Student: The target is a bacterial DUF5615 domain-containing protein: MKLYLDDDIAAVALVQALRQAGHDVRTPAEAGLAGVKDPVHFRQAIRESRSLLSRNYDDFNKLHDLVDEAQGRHFGVLVVRYDNPKKRRMKSHDIVRALRKLEAAGATITDAYIVLNHWQ

The starting nanobody, numbered sequentially along its chain, is: EVQLVESGGGVVQPGGSLRLSCAASGFTSDLYFMSWVRQAPGKGPEWVSSIVNIDGSTLYADSVKGRFTISRDNSKNTLYLQMNSLRPEDTALYYCAKELIGGPGGEDYSSQGTLVTVSS

Backbone model:
């Protein structure tokens, strides 16, 4: 997949794991956008034709809804939730596996909001 | 219909200040960026600054950081660019633009421009 990670999820270990799995990964640092807010990351992902990967699920759910309500388009919003203390947090290899399941299922990514936790 | 009308250009000495205004009409509650762009004589367009409608996030080109301030007055639907410590290289036609996130891409609407001349 062509992925854009926001600042909150762009850890070196995850970037390396995604690239090793064959994904085309862009980071905010590589785009010159380190430290910018979520709407800027979303715009950049769309400009580069990339699916956005984030842990800011509430913020990107709202941004997705705004684009969808305006009949706009994007290349997918993929979120990882860490807010449930009773569930094990997804590690880099869990995220890679969830993406592989998503691709194997032929899920529609374009214009979608997807919670990767549901694909473990 | 979206219309953008700019004003506030003129001639100023180096080190001086100007405030540009861009009056906007026909806006919706969609996710969008408002931007200032400048074009110096004989050069292509150069992005100067942007502000996001929903959270007020601001971005600046390195060449203007610390000297220029973008802002909005929601009650007047007006975009501003406060330009301080002006230099001869800031001489350009300045125009404002609106970009819908998830739209057809690029600047969806733009104004005609106001000339700023910085000369001793």
């Amino acid at each position: 997949m062509k992925l854009y990670l926001d600042d909150d999820i762009a850890a070196v270990a995850l970037v390396q794991a995604l690239r090793q799995a064959g994904h085309d990964v862009r980071t905010p640092a590589e785009a010159g956008l380190a430290g910018v807010k979520d709407p800027v990351h979303f715009r950049q992902a769309i400009r580069e034709s990339r699916s956005l990967l984030s842990r800011n699920y509430d913020d990107f759910n709202k941004l997705h809804d705004l684009v969808d309500e305006a009949q706009g388009r994007h290349f997918g919003v993929l979120v990882v939730r860490y807010d449930n203390p009773k569930k094990r947090r997804m590690k880099s290899h869990d995220i890679v596996r969830a993406l592989r399941k998503l691709e194997a299922a032929g899920a529609t990514i374009t214009d979608a909001y997807i919670v990767l936790n549901h694909w473990q | 219909e979206v219309q953008l009308v700019e004003s506030g250009g003129g001639v100023v000495q180096p080190g001086g200040s100007l405030r540009l205004s861009c009056a906007a009409s026909g806006f919706t509650s969609d996710l969008y960026f408002m931007s200032w762009v400048r074009q110096a004589p004989g050069k292509g367009p150069e992005w100067v600054s942007s502000i996001v409608n929903i959270d007020g996030s601001t971005l600046y080109a390195d060449s203007v950081k610390g000297r220029f301030t973008i802002s909005r007055d929601n009650s007047k639907n007006t975009l501003y660019l406060q330009m301080n410590s002006l230099r001869p290289e800031d001489t350009a036609l300045y125009y404002c633009a609106k970009e819908l996130i998830g739209g057809p891409g690029g600047e969806d609407y733009s104004s005609q421009g106001t000339l700023v001349t910085v000369s001793s």

Tutor: All the structures and effects we discuss are predictions from a model, and none has been checked by experiment.

Student: What happens with Leu31→Phe + Pro104→Ile in the binder?

Tutor: Predicted affinity rises, and this mutant becomes the template, the design that further mutations build on. In CDR1, the first binding loop, Leu31 touches only the target's Leu63. The larger Phe31 spreads across a hydrophobic patch on the target's helices, formed by Pro39, Phe42, Leu63, Leu66 and Val67. In CDR3, Pro104 has no lasting contact, whereas Ile104 rests against target Arg73. Both add packing, so neither can take the credit alone.

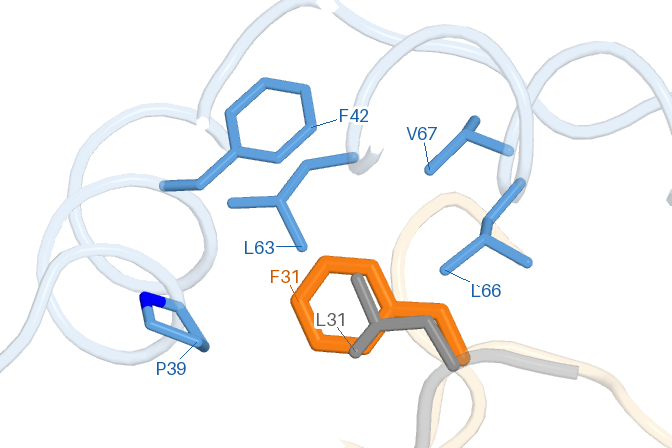
Leu31→Phe, with the old side chain gray, the new one orange, and target Pro39, Phe42, Leu63, Leu66 and Val67 blue. In every panel, a dashed line is a polar contact in that particular model; the text goes by what most predictions agree on, which may be fewer bonds.

Student: And Asp30→Ile, next to that phenylalanine?

Tutor: It ranks lower than the template, so Asp30 stays. The aspartate only grazes target Ala70, while isoleucine leans on target Leu66. That new hydrophobic contact doesn't explain the loss, though a polar residue may simply suit the rim of the patch better.

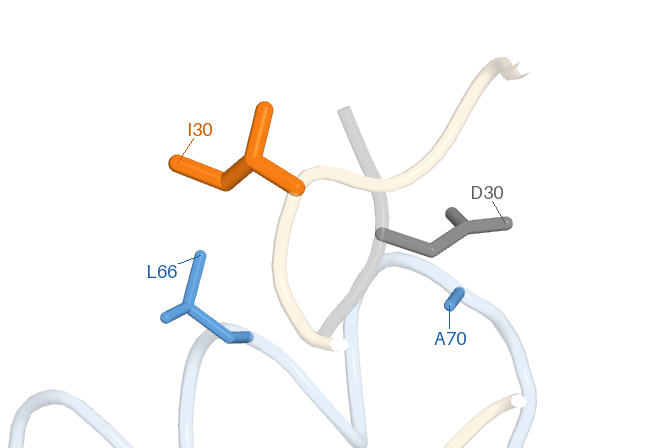
Asp30→Ile beside target Leu66 and Ala70.

Student: What does Phe33→Tyr do, further along CDR1?

Tutor: Predicted affinity falls sharply. Phe33 lies against Val40 and Arg43 on a target helix, but the tyrosine mutant can't be placed on the target with confidence. Tyrosine adds only a hydroxyl, so I infer that the ring's tip has no room or no partner for a polar group.

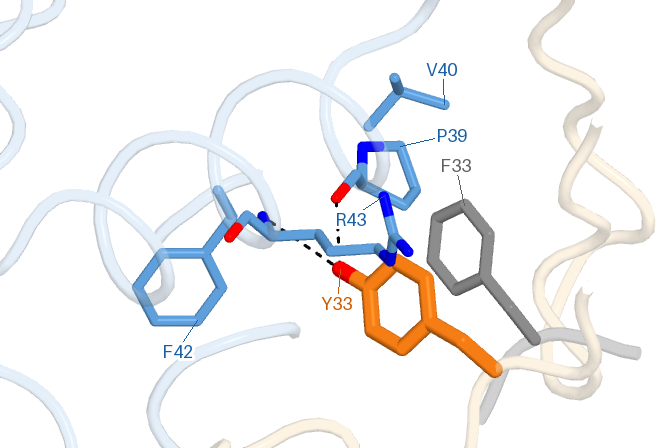
Phe33→Tyr with target Pro39, Val40, Phe42 and Arg43.

Student: How about Glu99→Asp in CDR3?

Tutor: That comes out far behind in the prediction. Glu99 forms salt bridges with Arg43 and Arg47, a helical turn apart on the target, and with aspartate no reliable complex emerges. The charge is the same but the side chain is one methylene shorter, which suggests that reach matters too.

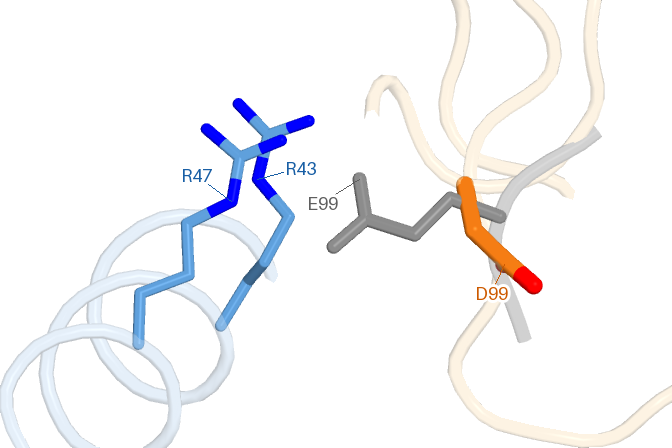
Glu99→Asp, laid onto the template's pose, with target Arg43 and Arg47.

Student: In the same loop, what about Ile101→Leu?

Tutor: It is predicted to impair binding severely. Ile101 sits against target Arg43, whose long side chain offers a nonpolar stem as well as a charge. The leucine mutant has no trustworthy binding geometry. The two residues are isomers, so shape is the likely issue: isoleucine branches at the beta carbon, next to the backbone, and leucine one carbon further out.

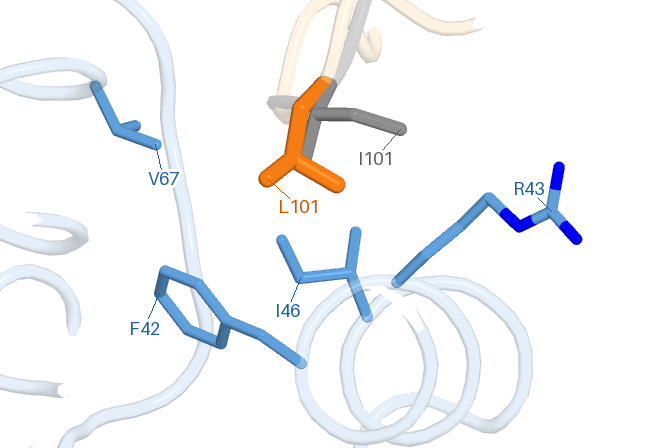
Ile101→Leu among target Phe42, Arg43, Ile46 and Val67.

Student: Over on the CDR2 side, how does Ser57→Gly + Leu59→Ile fare?

Tutor: The pair is inferior by the score, and neither mutation is kept. Serine and glycine both just skim Lys37 in a target loop. Leu59 contacts target Val40, and Ile59 reaches Val36 as well, so the contacts don't account for the drop. Glycine may loosen the binder's loop, but the two effects can't be separated.

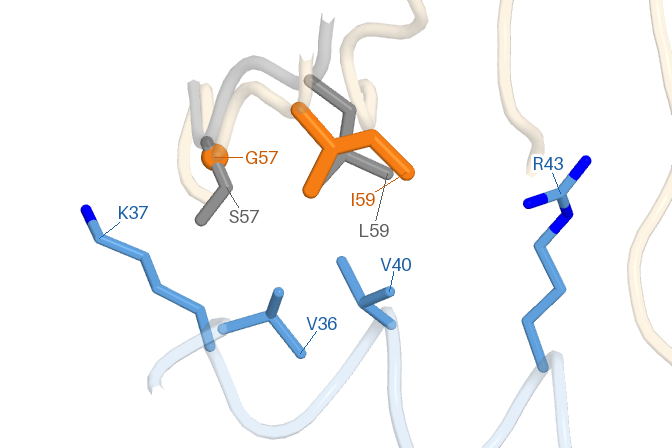
Ser57→Gly + Leu59→Ile near target Val36, Lys37, Val40 and Arg43.

Student: What is the result for Asp55→Leu, within CDR2?

Tutor: It ranks far lower. Asp55 rests on target Pro39, and with leucine the binder's placement becomes uncertain. A contact with proline might seem to invite a hydrophobic residue, but the carboxylate may support the loop's shape or complement the positive charge of nearby target Lys37.

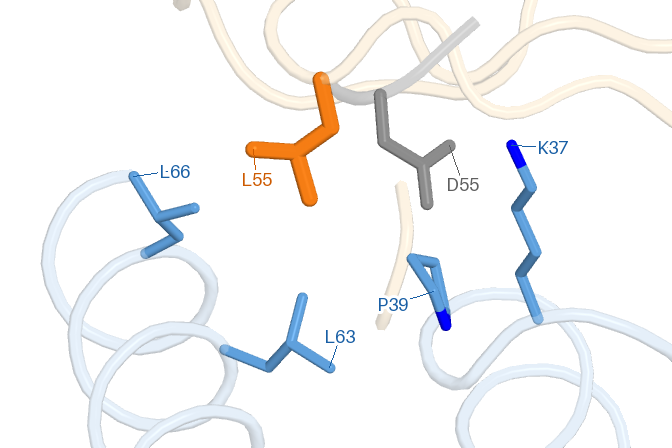
Asp55→Leu with target Lys37, Pro39, Leu63 and Leu66.

Student: And Asp55→Glu?

Tutor: Predicted affinity is about unchanged, and the template keeps Asp55. Glutamate retains the contact with target Pro39, although elsewhere the binder's Phe31 loses touch with target Leu66. Set beside leucine, this suggests that acidic or polar character matters more here than exact length.

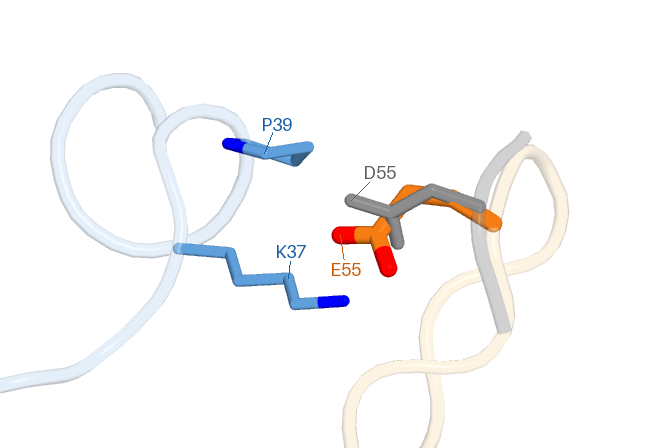
Asp55→Glu beside target Lys37 and Pro39.

Student: Back in CDR1, what does Phe31→Val give?

Tutor: A large fall in predicted affinity. Phe31 covers target Pro39, Phe42, Leu63, Leu66 and Val67, whereas the valine mutant finds no convincing fit. Valine is hydrophobic too, but probably too short to span the patch. This supports the ring's importance, without telling us what the binder's Ile104 contributes.

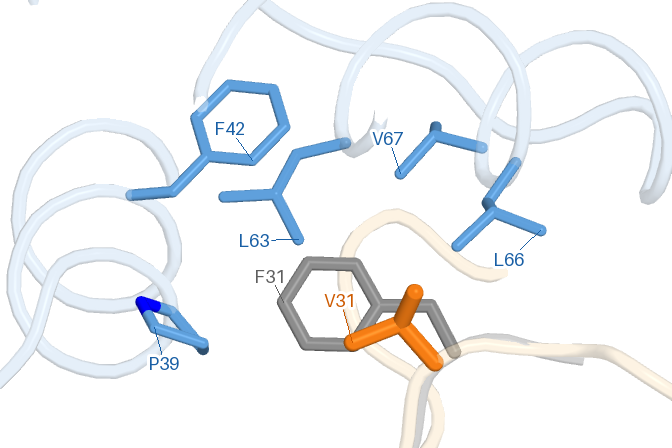
Phe31→Val facing target Pro39, Phe42, Leu63, Leu66 and Val67.

Student: What about Asp30→Glu + Asp55→Gln?

Tutor: This mutant comes out far behind in the prediction. In the template, Asp30 brushes target Ala70 and Asp55 meets target Pro39, but the mutant is placed too uncertainly to read new contacts. Losing the charge at position 55 would fit the leucine and glutamate results, though the longer side chain at position 30 could also be responsible.

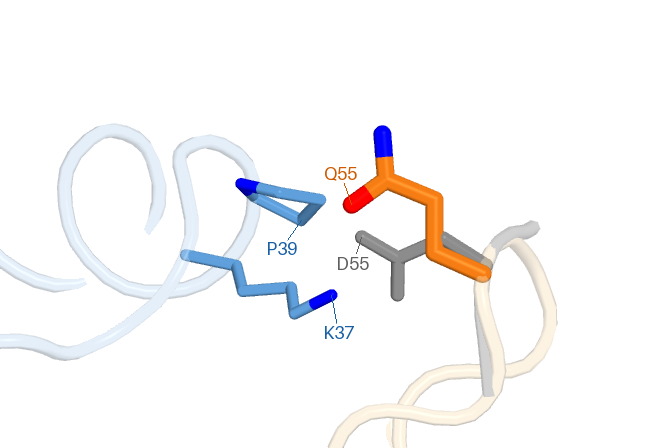
Asp55→Gln with target Lys37 and Pro39.

Student: How does Val52→Tyr + Ile54→Phe do in CDR2?

Tutor: It is greatly inferior by the score. Val52 and Ile54 both press on target Pro39, and Ile54 also reaches target Leu66. With both aromatic rings present, no dependable complex is predicted. Crowding around the proline is plausible, but this pair alone can't show whether one ring or both are at fault.

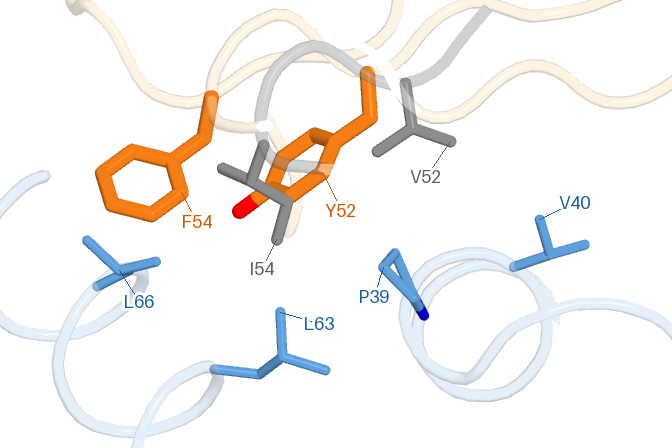
Val52→Tyr + Ile54→Phe with target Pro39, Val40, Leu63 and Leu66.

Student: And Ser57→Gln?

Tutor: It is predicted to improve binding, and Gln57 joins Phe31 and Ile104 in the template. Where serine hardly reaches target Lys37, glutamine lies against it and forms a hydrogen bond to its backbone. The longer side chain probably brings an amide within range of that loop, where backbone groups tend to be more available than in a helix.

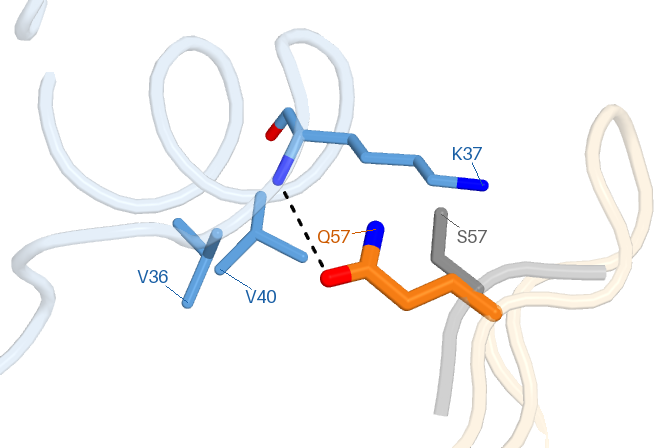
Ser57→Gln beside target Val36, Lys37 and Val40.

Student: On that template, what does Ile101→Gln do?

Tutor: Predicted affinity falls steeply. Isoleucine's packing against target Arg43 gives way to a complex too uncertain to interpret. Glutamine is longer, polar and unbranched at the beta carbon, so together with leucine it points to a need for a compact nonpolar shape here.

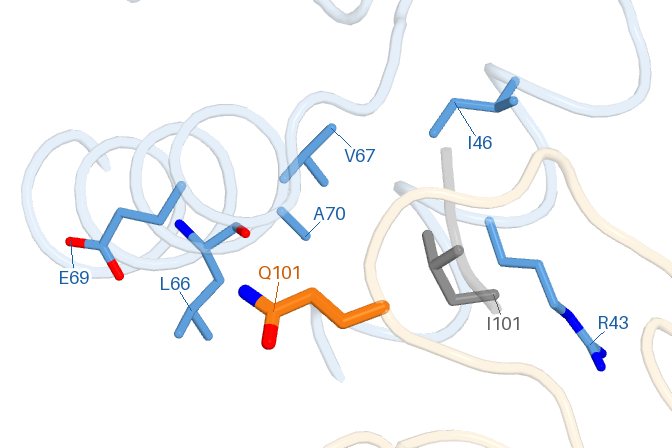
Ile101→Gln, laid onto the template's pose, with target Arg43, Ile46, Leu66, Val67, Glu69 and Ala70.

Student: What happens with Ile54→Phe + Gln57→Asp?

Tutor: The mutant ranks far lower. The template has Ile54 on target Pro39 and Leu66, and Gln57 hydrogen-bonded to the backbone of target Lys37. No contacts can be assigned with confidence to either replacement. Aspartate is shorter than glutamine and lacks its hydrogen-bond donor, which could matter, but this comparison doesn't separate that from the new ring.

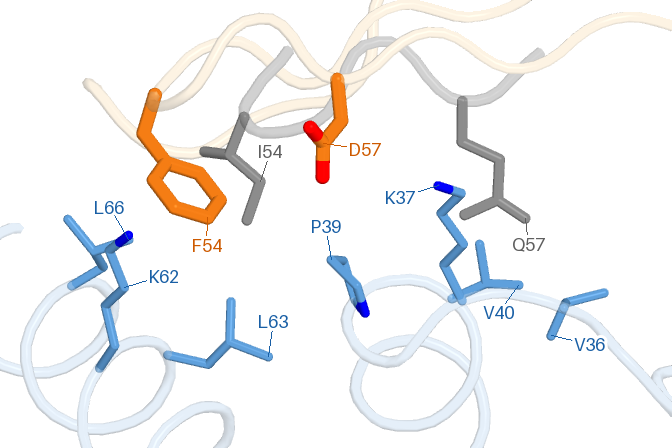
Ile54→Phe + Gln57→Asp with target Val36, Lys37, Pro39, Val40, Lys62, Leu63 and Leu66.

Student: And Glu99→Trp?

Tutor: That is predicted to impair binding greatly. Tryptophan can't form glutamate's salt bridges to target Arg43 and Arg47, and the mutant has no credible docked arrangement. Taken with the aspartate result, it suggests that this position needs both a negative charge and enough length to deliver it.

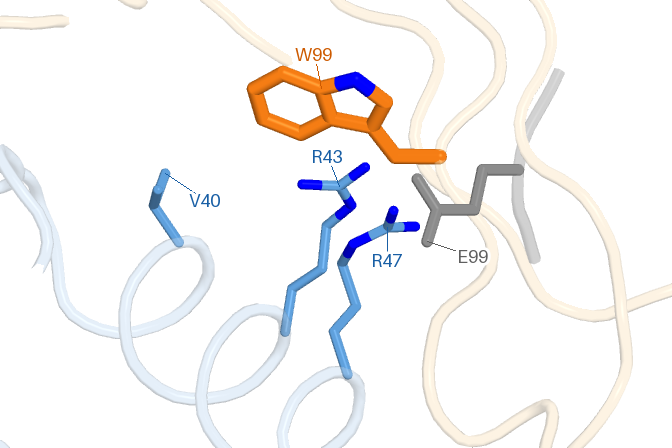
Glu99→Trp near target Val40, Arg43 and Arg47.

Student: What does Ile54→Phe do by itself?

Tutor: It comes out about level in the prediction, so Ile54 stays. Phenylalanine keeps the contacts with target Pro39 and Leu66 and adds Lys62 and Leu63, so touching more of the target needn't bring a gain. Because the ring is tolerated alone, Gln57→Asp probably drives the loss when the two are paired. Suspicion also falls on Val52→Tyr in the earlier pair, less firmly, since that template has Ser57.

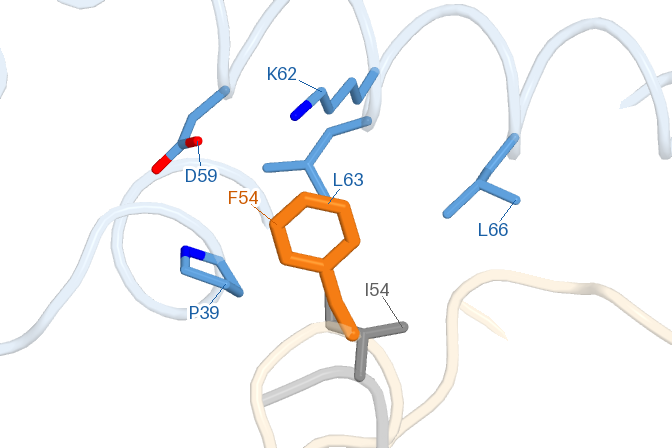
Ile54→Phe with target Pro39, Asp59, Lys62, Leu63 and Leu66.

Student: How does Phe33→Tyr fare now that the template has Gln57?

Tutor: Again it is far inferior by the score. Phe33 still lies on target Val40 and Arg43, and tyrosine again leaves the binder without a well-defined placement. The hydrogen bond gained in CDR2 apparently can't offset the cost of the hydroxyl.

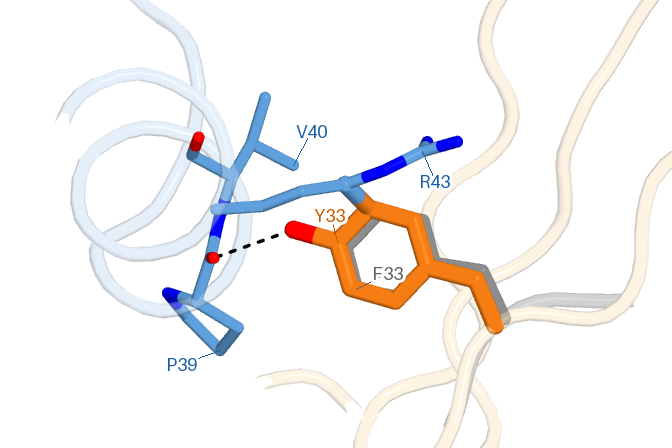
Phe33→Tyr beside target Pro39, Val40 and Arg43.

Student: What about Ile101→Val?

Tutor: It ranks higher, and Val101 enters the template. Both residues rest against target Arg43, so the contacts alone don't explain the gain. Valine keeps the beta branch that leucine and glutamine lack and is one carbon smaller than isoleucine, so it may fit a tight space more easily.

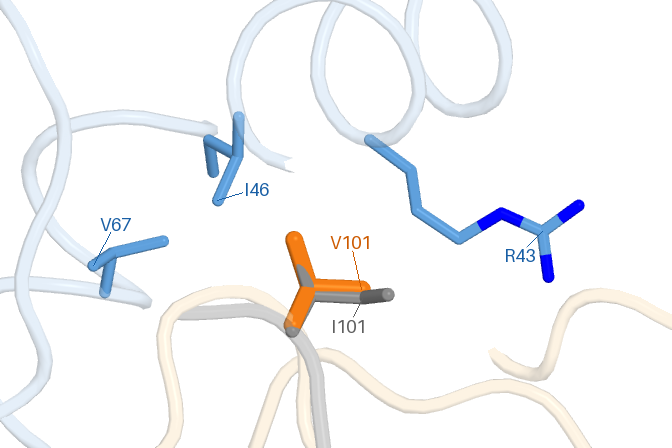
Ile101→Val with target Arg43, Ile46 and Val67.

Student: Which design ranks highest overall?

Tutor: The one carrying Leu31→Phe + Ser57→Gln + Ile101→Val + Pro104→Ile. It comes out far ahead of the starting nanobody in the prediction, with moderate confidence in its modelled interface. Its sequence is: EVQLVESGGGVVQPGGSLRLSCAASGFTSDFYFMSWVRQAPGKGPEWVSSIVNIDGQTLYADSVKGRFTISRDNSKNTLYLQMNSLRPEDTALYYCAKELVGGIGGEDYSSQGTLVTVSS

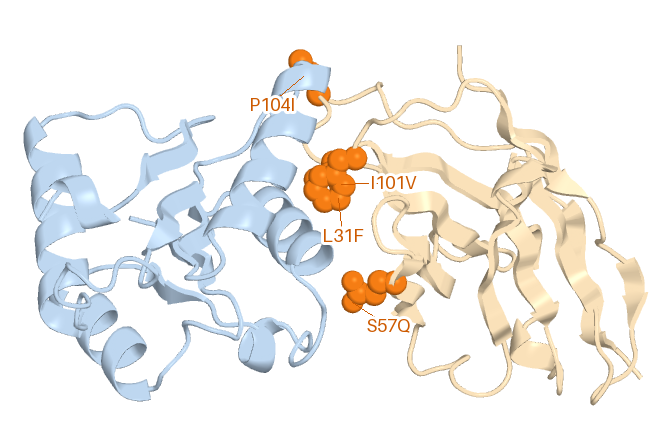
The whole final complex, with the target pale blue, the binder pale orange and the side chains that differ from the start as orange spheres.

Student: So what does this target want from a binder?

Tutor: The predictions favor a large hydrophobic ring at binder position 31, covering target Pro39, Phe42, Leu63 and Leu66. Around target Arg43 they are particular about shape. They favor phenylalanine at 33, which also meets target Val40, a small beta-branched valine at 101, and glutamate at 99 to bridge to target Arg43 and Arg47.

The binder's Val52 and Ile54 supply nonpolar packing on target Pro39, as Leu59 does on target Val40. The target's loops offer backbone hydrogen bonds, Lys37 to the side chain of binder Gln57 and Arg73 to the backbone of binder Gly102. An acidic residue is favored at binder position 55, although neither it nor Ile104 keeps a steady contact in the final model.

The predictions argue against a hydroxyl at 33, a small side chain at 31, a shorter or uncharged one at 99, leucine or glutamine at 101, and aspartate at 57. Added hydrophobicity is disfavored at 30 and 55, and a larger ring at 54 brings no predicted benefit.